# Side-chain replacements in a nanobody against a mycobacterial TetR-family regulator

The largely helical site on this Mycobacterium TetR-family transcriptional regulator mixes leucines and valines with charged and polar residues. A binder must cover the nonpolar surface without stripping water from polar groups that it cannot pair. All structures and binding effects here are computed, and none is measured.

Target sequence: MFASRAALLGRVWLRAGYRFLKTQTALVDQALSASVRRAGVEAVVAAADAPVVFAEQYPDSSRLLLTVRREELLKSFLPNEIEIELRELDALLISLLTRLAVVIWDRKDTGAIDTITTCLMDLPTAVLLHRDRLGNKTARKHLHAAVRAVLEVGPPP

Starting nanobody (VHH): QVQLQESGGGLVQPGGSLRLSCAASGFPFEFFIMSWVRQAPGEGREWVSAITAFTNTTYYADSVKGRFTIARDNVKNTLYLLMDSLKSDDTAVYYCARSYLPRGDPRYVDIWGQGTQVTVSS

A model of the two together, with the target as the first chain:
Amino acid sequence: MFASRAALLGRVWLRAGYRFLKTQTALVDQALSASVRRAGVEAVVAAADAPVVFAEQYPDSSRLLLTVRREELLKSFLPNEIEIELRELDALLISLLTRLAVVIWDRKDTGAIDTITTCLMDLPTAVLLHRDRLGNKTARKHLHAAVRAVLEVGPPP
Amino acid sequence: QVQLQESGGGLVQPGGSLRLSCAASGFPFEFFIMSWVRQAPGEGREWVSAITAFTNTTYYADSVKGRFTIARDNVKNTLYLLMDSLKSDDTAVYYCARSYLPRGDPRYVDIWGQGTQVTVSS
């Protein structure tokens, strides 16, 4: 099954996914390097903004990640190597979420990670991706404001 | 299995040089901030240096700035610390670390190596 449609799609999706996480990680590192007050908050906002930056740099990869859902790939019959790499990509994302929770709140618990997940996954998906608003400047500002508001509320005690 | 293994420690005279290496395995090395932390006898752990993932920005504690150089090789999954102009105060166990922050507190270390002894003595 080396040339199955699912296997080929999985390889291309993995490449796009790693490229996205590299972009997002670099934005986080840059924000943390700035030595400004609340650098952790700025890092989360930058990470949440990554879909906009990524779409500008890699429009084809961005379209692929919007078109093909990761969970749909995992329901497919994939070669074992590709399935393992998809799960390793998940682990990288979880590592970034955990890193941000530690940076802001010195916490690694599920509540803290879930709050970062809201900022990086739920809000950009709802505000930008599902509404096809990656080029919309006002939507981008709304996203940033929403992320800051969630972080101000913070994780459950 | 995630592992960090240091090497290159030893005994050196004041003013001498030493290069530490840290072999990383079991994780995608290039995505992580890497750092060096040291512990002198009877002391707490002291952050020494860090290097960011993709921007390769380097950070140094004031006590080592200008004398130590951190570097990484993402092909070989190896972190380095080049130590020049060594002083007796540099005597410590040196740990390779995967860190959450590019600077600061050893509390933000995610994964520790085993450590390698550096002794600076006449």

Numbering is sequential along each chain. Each trial modifies the reference, the best nanobody so far, and is compared with it.

## Trial 1: T55D/Y100V

In the starting nanobody, T55 in CDR2 grazes target A26 and D29, while Y100 in CDR3 lies against target R99, V102 and K108. The modelled interaction gets weaker. Valine keeps a backbone hydrogen bond to R99 but packs only against V102, and aspartate brushes target Q30. Lost aromatic surface or added charge near D29 could be responsible.

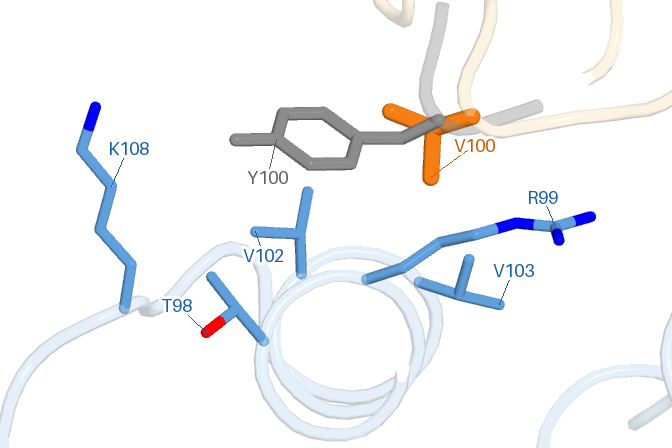
Y100V near target R99, V102 and K108, with the old side chain gray, the new one orange and target residues blue. Throughout, dashed lines are the polar contacts of just the one model drawn; only those that persist from model to model count as bonds in the text.

## Trial 2: Y108R

Y108 in CDR3 rests on target V102. With arginine, the modelled interaction is essentially unchanged, so tyrosine stays. A salt bridge to target D106 replaces the packing, apparently an even exchange.

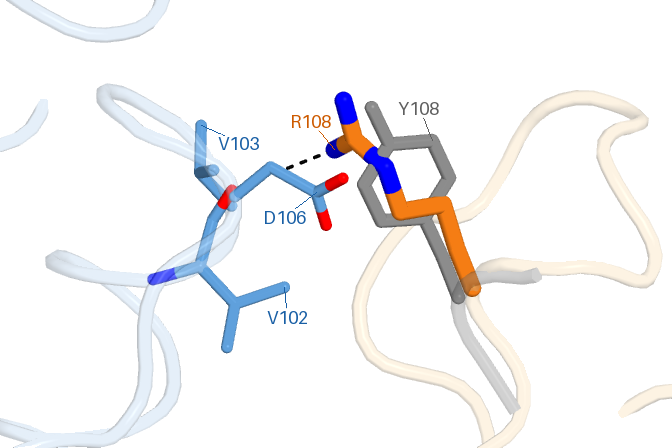
Y108R beside target V102, V103 and D106.

## Trial 3: P28T/T57I

P28 in CDR1 contacts target L92, and T57 in CDR2 scarcely reaches target S33. The pair strengthens the modelled interaction and enters the reference. T28 retains L92 and hydrogen-bonds to target E88, while I57 packs against S33. Binder R103 gains a hydrogen bond to the S33 backbone as binder Y59 loses its bond to that residue. Either replacement may supply the benefit.

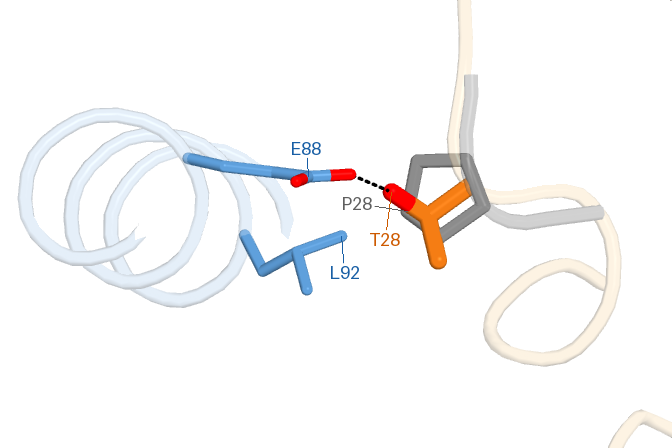
P28T beside target E88 and L92.

## Trial 4: T52G/F54V

Within CDR2, T52 sits against target D29, and F54 against target K22 and T25. The modelled interaction gets stronger, and both replacements are kept. Valine adds target A26, while glycine hardly touches D29. Binder T55 now packs against and hydrogen-bonds to D29, and binder E30 forms a salt bridge with K22. Smaller side chains plausibly let the loop settle closer.

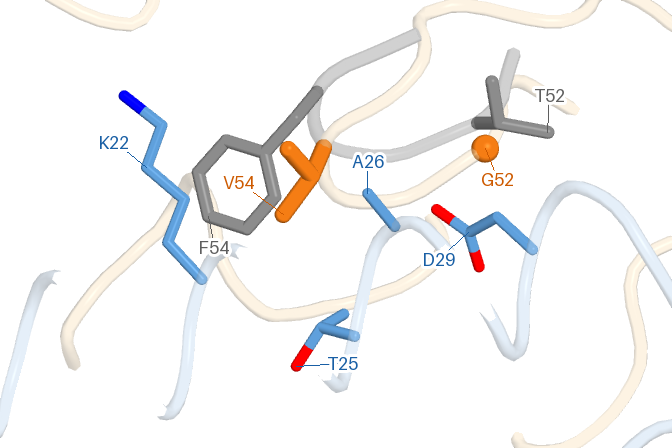
T52G/F54V with target K22, T25, A26 and D29.

## Trial 5: F31Y/I57T

F31 in CDR1 nestles among target Y18, L21, K22 and L92, and I57 meets target Q30 and S33. The modelled interaction becomes much weaker. No reliable pose emerges, so contacts cannot explain the loss.

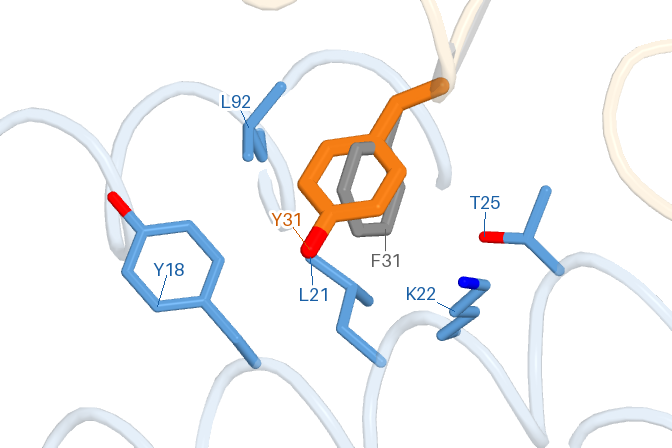
F31Y overlaid on the reference pose, near target Y18, L21, K22 and L92.

## Trial 6: A53G/V54F

The backbone of binder A53 hydrogen-bonds to target D29, and V54 covers target K22, T25 and A26. These replacements greatly weaken the modelled interaction. Binder positions 53 and 55 lose their hydrogen bonds to D29, and positions 54 and 55 lose their packing against A26. Glycine's flexibility or the ring's bulk may unseat the loop.

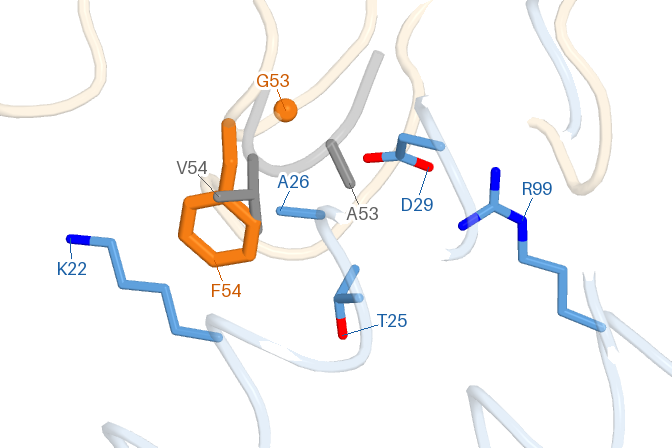
A53G/V54F with target K22, T25, A26 and D29.

## Trial 7: F31Y/I33M

F31 occupies the target's Y18, L21, K22 and L92 patch, while I33, also in CDR1, leans on target R99. A much weaker modelled interaction results. Tyrosine trades packing against Y18 for a hydrogen bond to its backbone, and methionine only skims target D29 and R99. The new bond may not repay hydroxyl burial and lost packing.

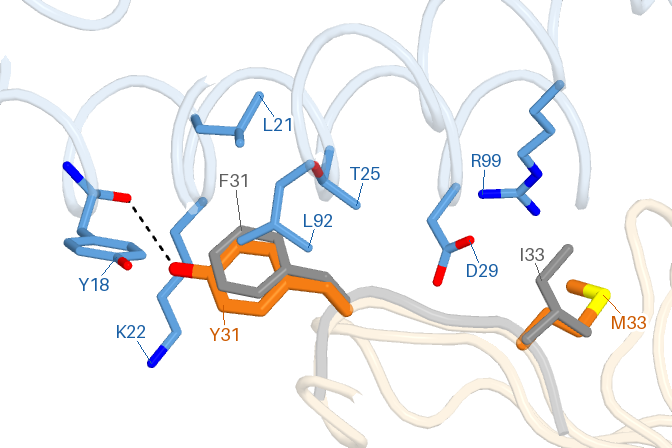
F31Y/I33M with target Y18, L21, K22, L92 and R99.

## Trial 8: G52V/Y108H

Binder G52 grazes target D29, and Y108 here contacts target V102 and D106, hydrogen-bonding to the latter. The modelled interaction weakens sharply. V52 packs against D29, but binder T55 loses its hold there, and histidine makes only marginal contact. Binder I57 leaves target Q30, although Y59 regains its bond to target S33. Valine may displace CDR2, but its effect is not isolated.

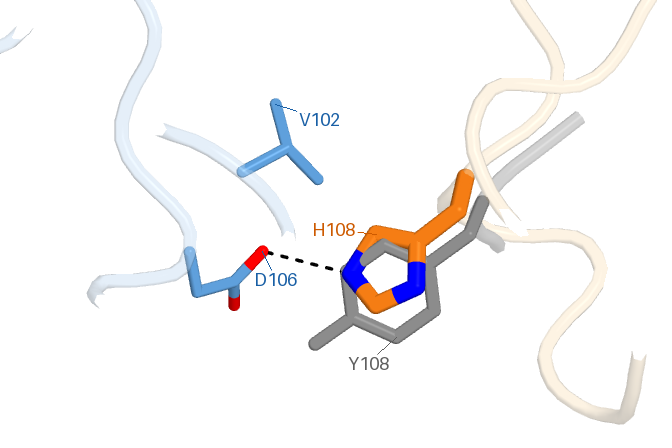
Y108H beside target V102 and D106.

## Trial 9: F31L/V54S

Binder F31 touches target Y18, L21, K22 and L92, and V54 touches target K22, T25 and A26. The modelled interaction gets weaker. Leucine loses L21, while serine exchanges packing against K22 for a hydrogen bond to its backbone and bonds to target D29 through its own backbone. These polar contacts seem not to offset the reduced nonpolar coverage.

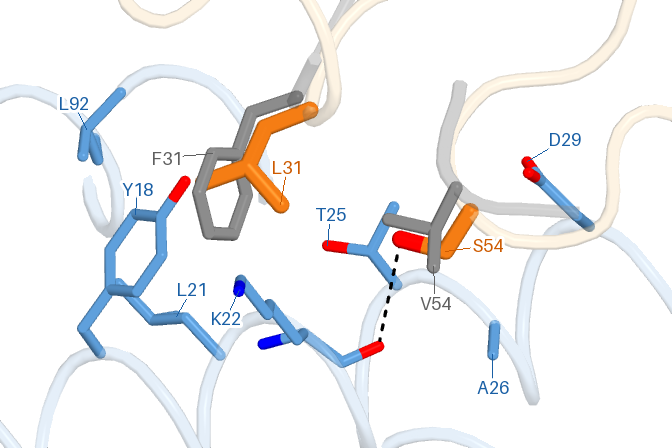
F31L/V54S with target L21, K22, T25, A26 and D29.

## Trial 10: G52R/L101D

Binder G52 lies just within reach of target D29, and L101 in CDR3 contacts target V103. The modelled interaction is far weaker, with no dependable pose. Crowding by arginine or a charge against nonpolar surface are possible causes.

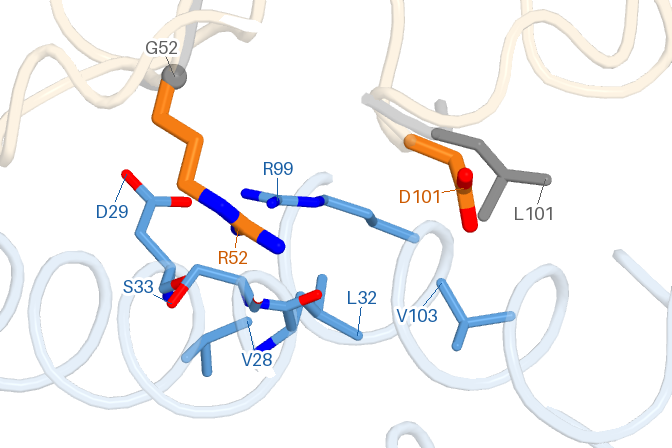
G52R/L101D overlaid on the reference pose, near target D29, L32 and V103.

## Trial 11: F31K/I57T

Binder F31 covers the patch around target L21 and L92, and I57 lies along target Q30 and S33. The modelled interaction gets much weaker, and the nanobody cannot be placed with confidence. Burying a lysine charge could be costly, though I57T may contribute.

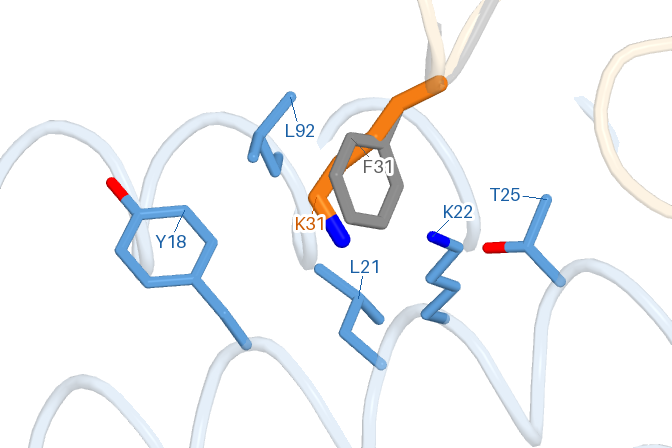
F31K overlaid on the reference pose, near target Y18, L21, K22 and L92.

## Trial 12: L101Y

Binder L101 rests against target V103. Tyrosine makes the modelled interaction stronger and joins the reference. It keeps V103 and reaches target L32, while binder R103 gains packing against target S35 and binder Y100 loses target K108. The larger ring probably helps by spanning two nonpolar side chains.

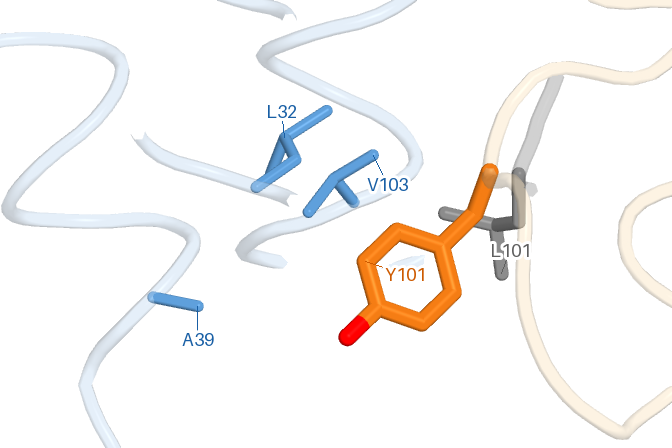
L101Y among target L32, A39 and V103.

## Trial 13: Y100H

Binder Y100 lies against target R99 and V102. Histidine leaves the modelled interaction about level, and the reference stands. Both contacts persist, suggesting that a smaller flat ring suffices.

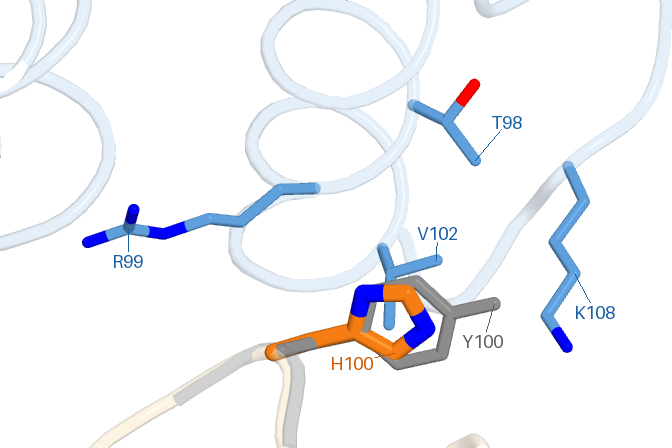
Y100H near target T98, R99, V102 and K108.

## Trial 14: P102V/R103S

In CDR3, P102 contacts target L32, while R103 hydrogen-bonds to the target S33 backbone and rests on target S35. The modelled interaction weakens greatly. Neither new residue maintains contact with the target, plausibly because proline shapes the loop and arginine supplies reach.

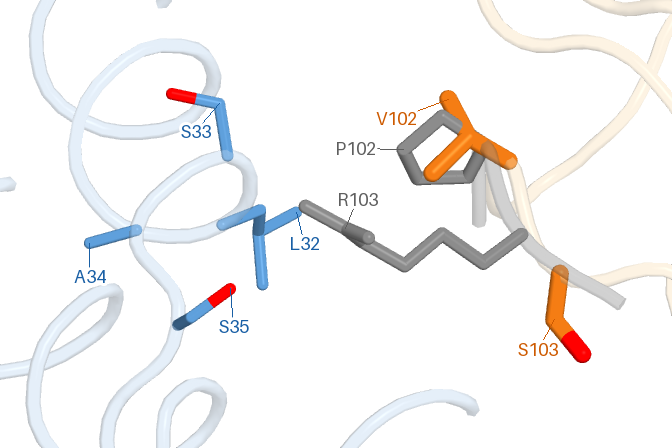
P102V/R103S beside target L32, S33, A34 and S35.

## Trial 15: A53N

Binder A53 engages target D29 through a backbone hydrogen bond. With asparagine, the modelled interaction gets much weaker. The bond survives, so the contacts do not explain the result; the larger polar side chain may lack room.

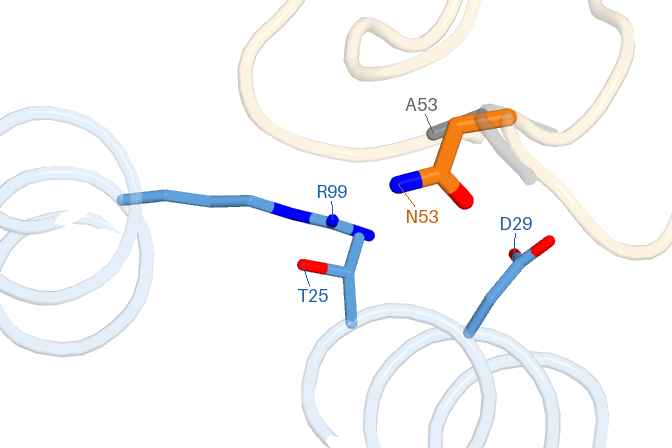
A53N near target T25, D29 and R99.

## Trial 16: F31K/Y108F

Binder F31 sits among target Y18, L21, K22 and L92, and Y108 touches target V102. The modelled interaction is much weaker and the pose uncertain. Lysine is the likelier cause, since Y108F preserves a ring, but neither is tested alone.

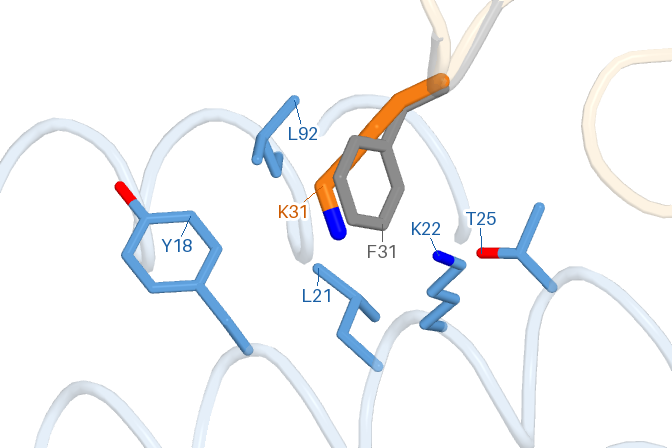
F31K superimposed on the reference pose, with target Y18, L21, K22 and L92.

## Trial 17: T55D/R107Q

Binder T55 packs against target A26 and D29, with a backbone hydrogen bond to D29, and R107 in CDR3 brushes target D106. The pair leaves the modelled interaction far weaker. Aspartate only skims target A26, D29 and Q30, and glutamine makes no lasting contact. Repulsion from D29 would fit both trials containing T55D, though neither isolates it.

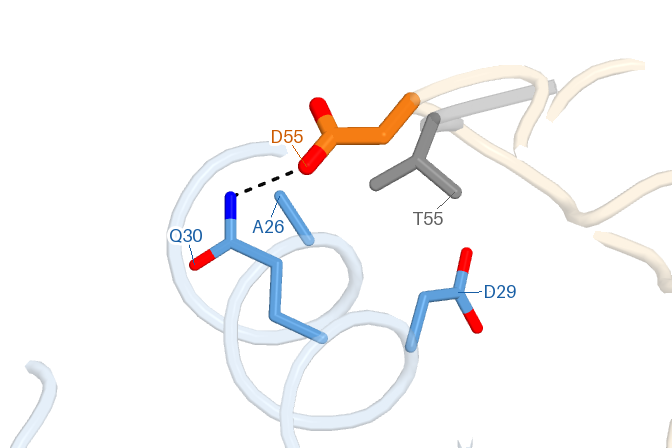
T55D beside target A26, D29 and Q30.

## The design with P28T/T52G/F54V/T57I/L101Y

The best design carries the replacements from trials 3, 4 and 12. Its modelled interaction is much stronger than that of the starting nanobody, and its interface is predicted with confidence.

Final sequence: QVQLQESGGGLVQPGGSLRLSCAASGFTFEFFIMSWVRQAPGEGREWVSAIGAVTNITYYADSVKGRFTIARDNVKNTLYLLMDSLKSDDTAVYYCARSYYPRGDPRYVDIWGQGTQVTVSS

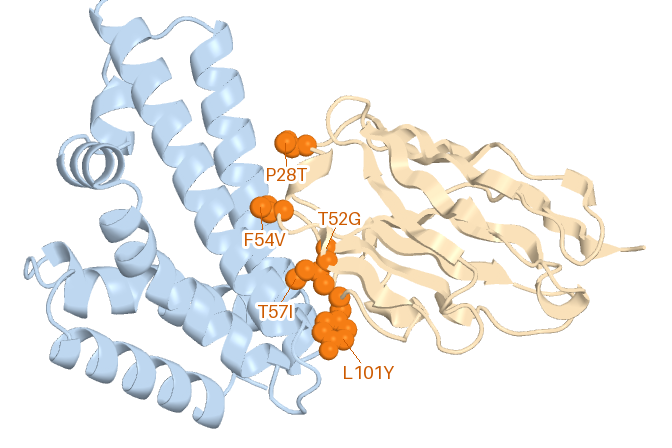
The final complex, with the target pale blue, the binder pale orange and side chains that differ from the start as orange spheres.

## What this target wants from a binder

In CDR1, the predictions favor phenylalanine at 31 against target Y18, L21, K22 and L92, supported by binder T28 and F32 on L92 and by binder E30 paired with K22. In CDR2, they favor compact G52, A53 and V54, with the backbone of positions 53 to 55 hydrogen-bonding to target D29, and nonpolar I57 over target Q30 and S33. In CDR3, they favor a flat ring at 100, tyrosine at 101 spanning target L32 and V103, and retention of binder P102 and R103. Position 108 accepts tyrosine or arginine.

The clearest single replacement to avoid is A53N. The predictions also disfavor designs with tyrosine, leucine or lysine at 31, valine or arginine at 52, or aspartate at 55 or 101, although that evidence comes entirely from paired replacements.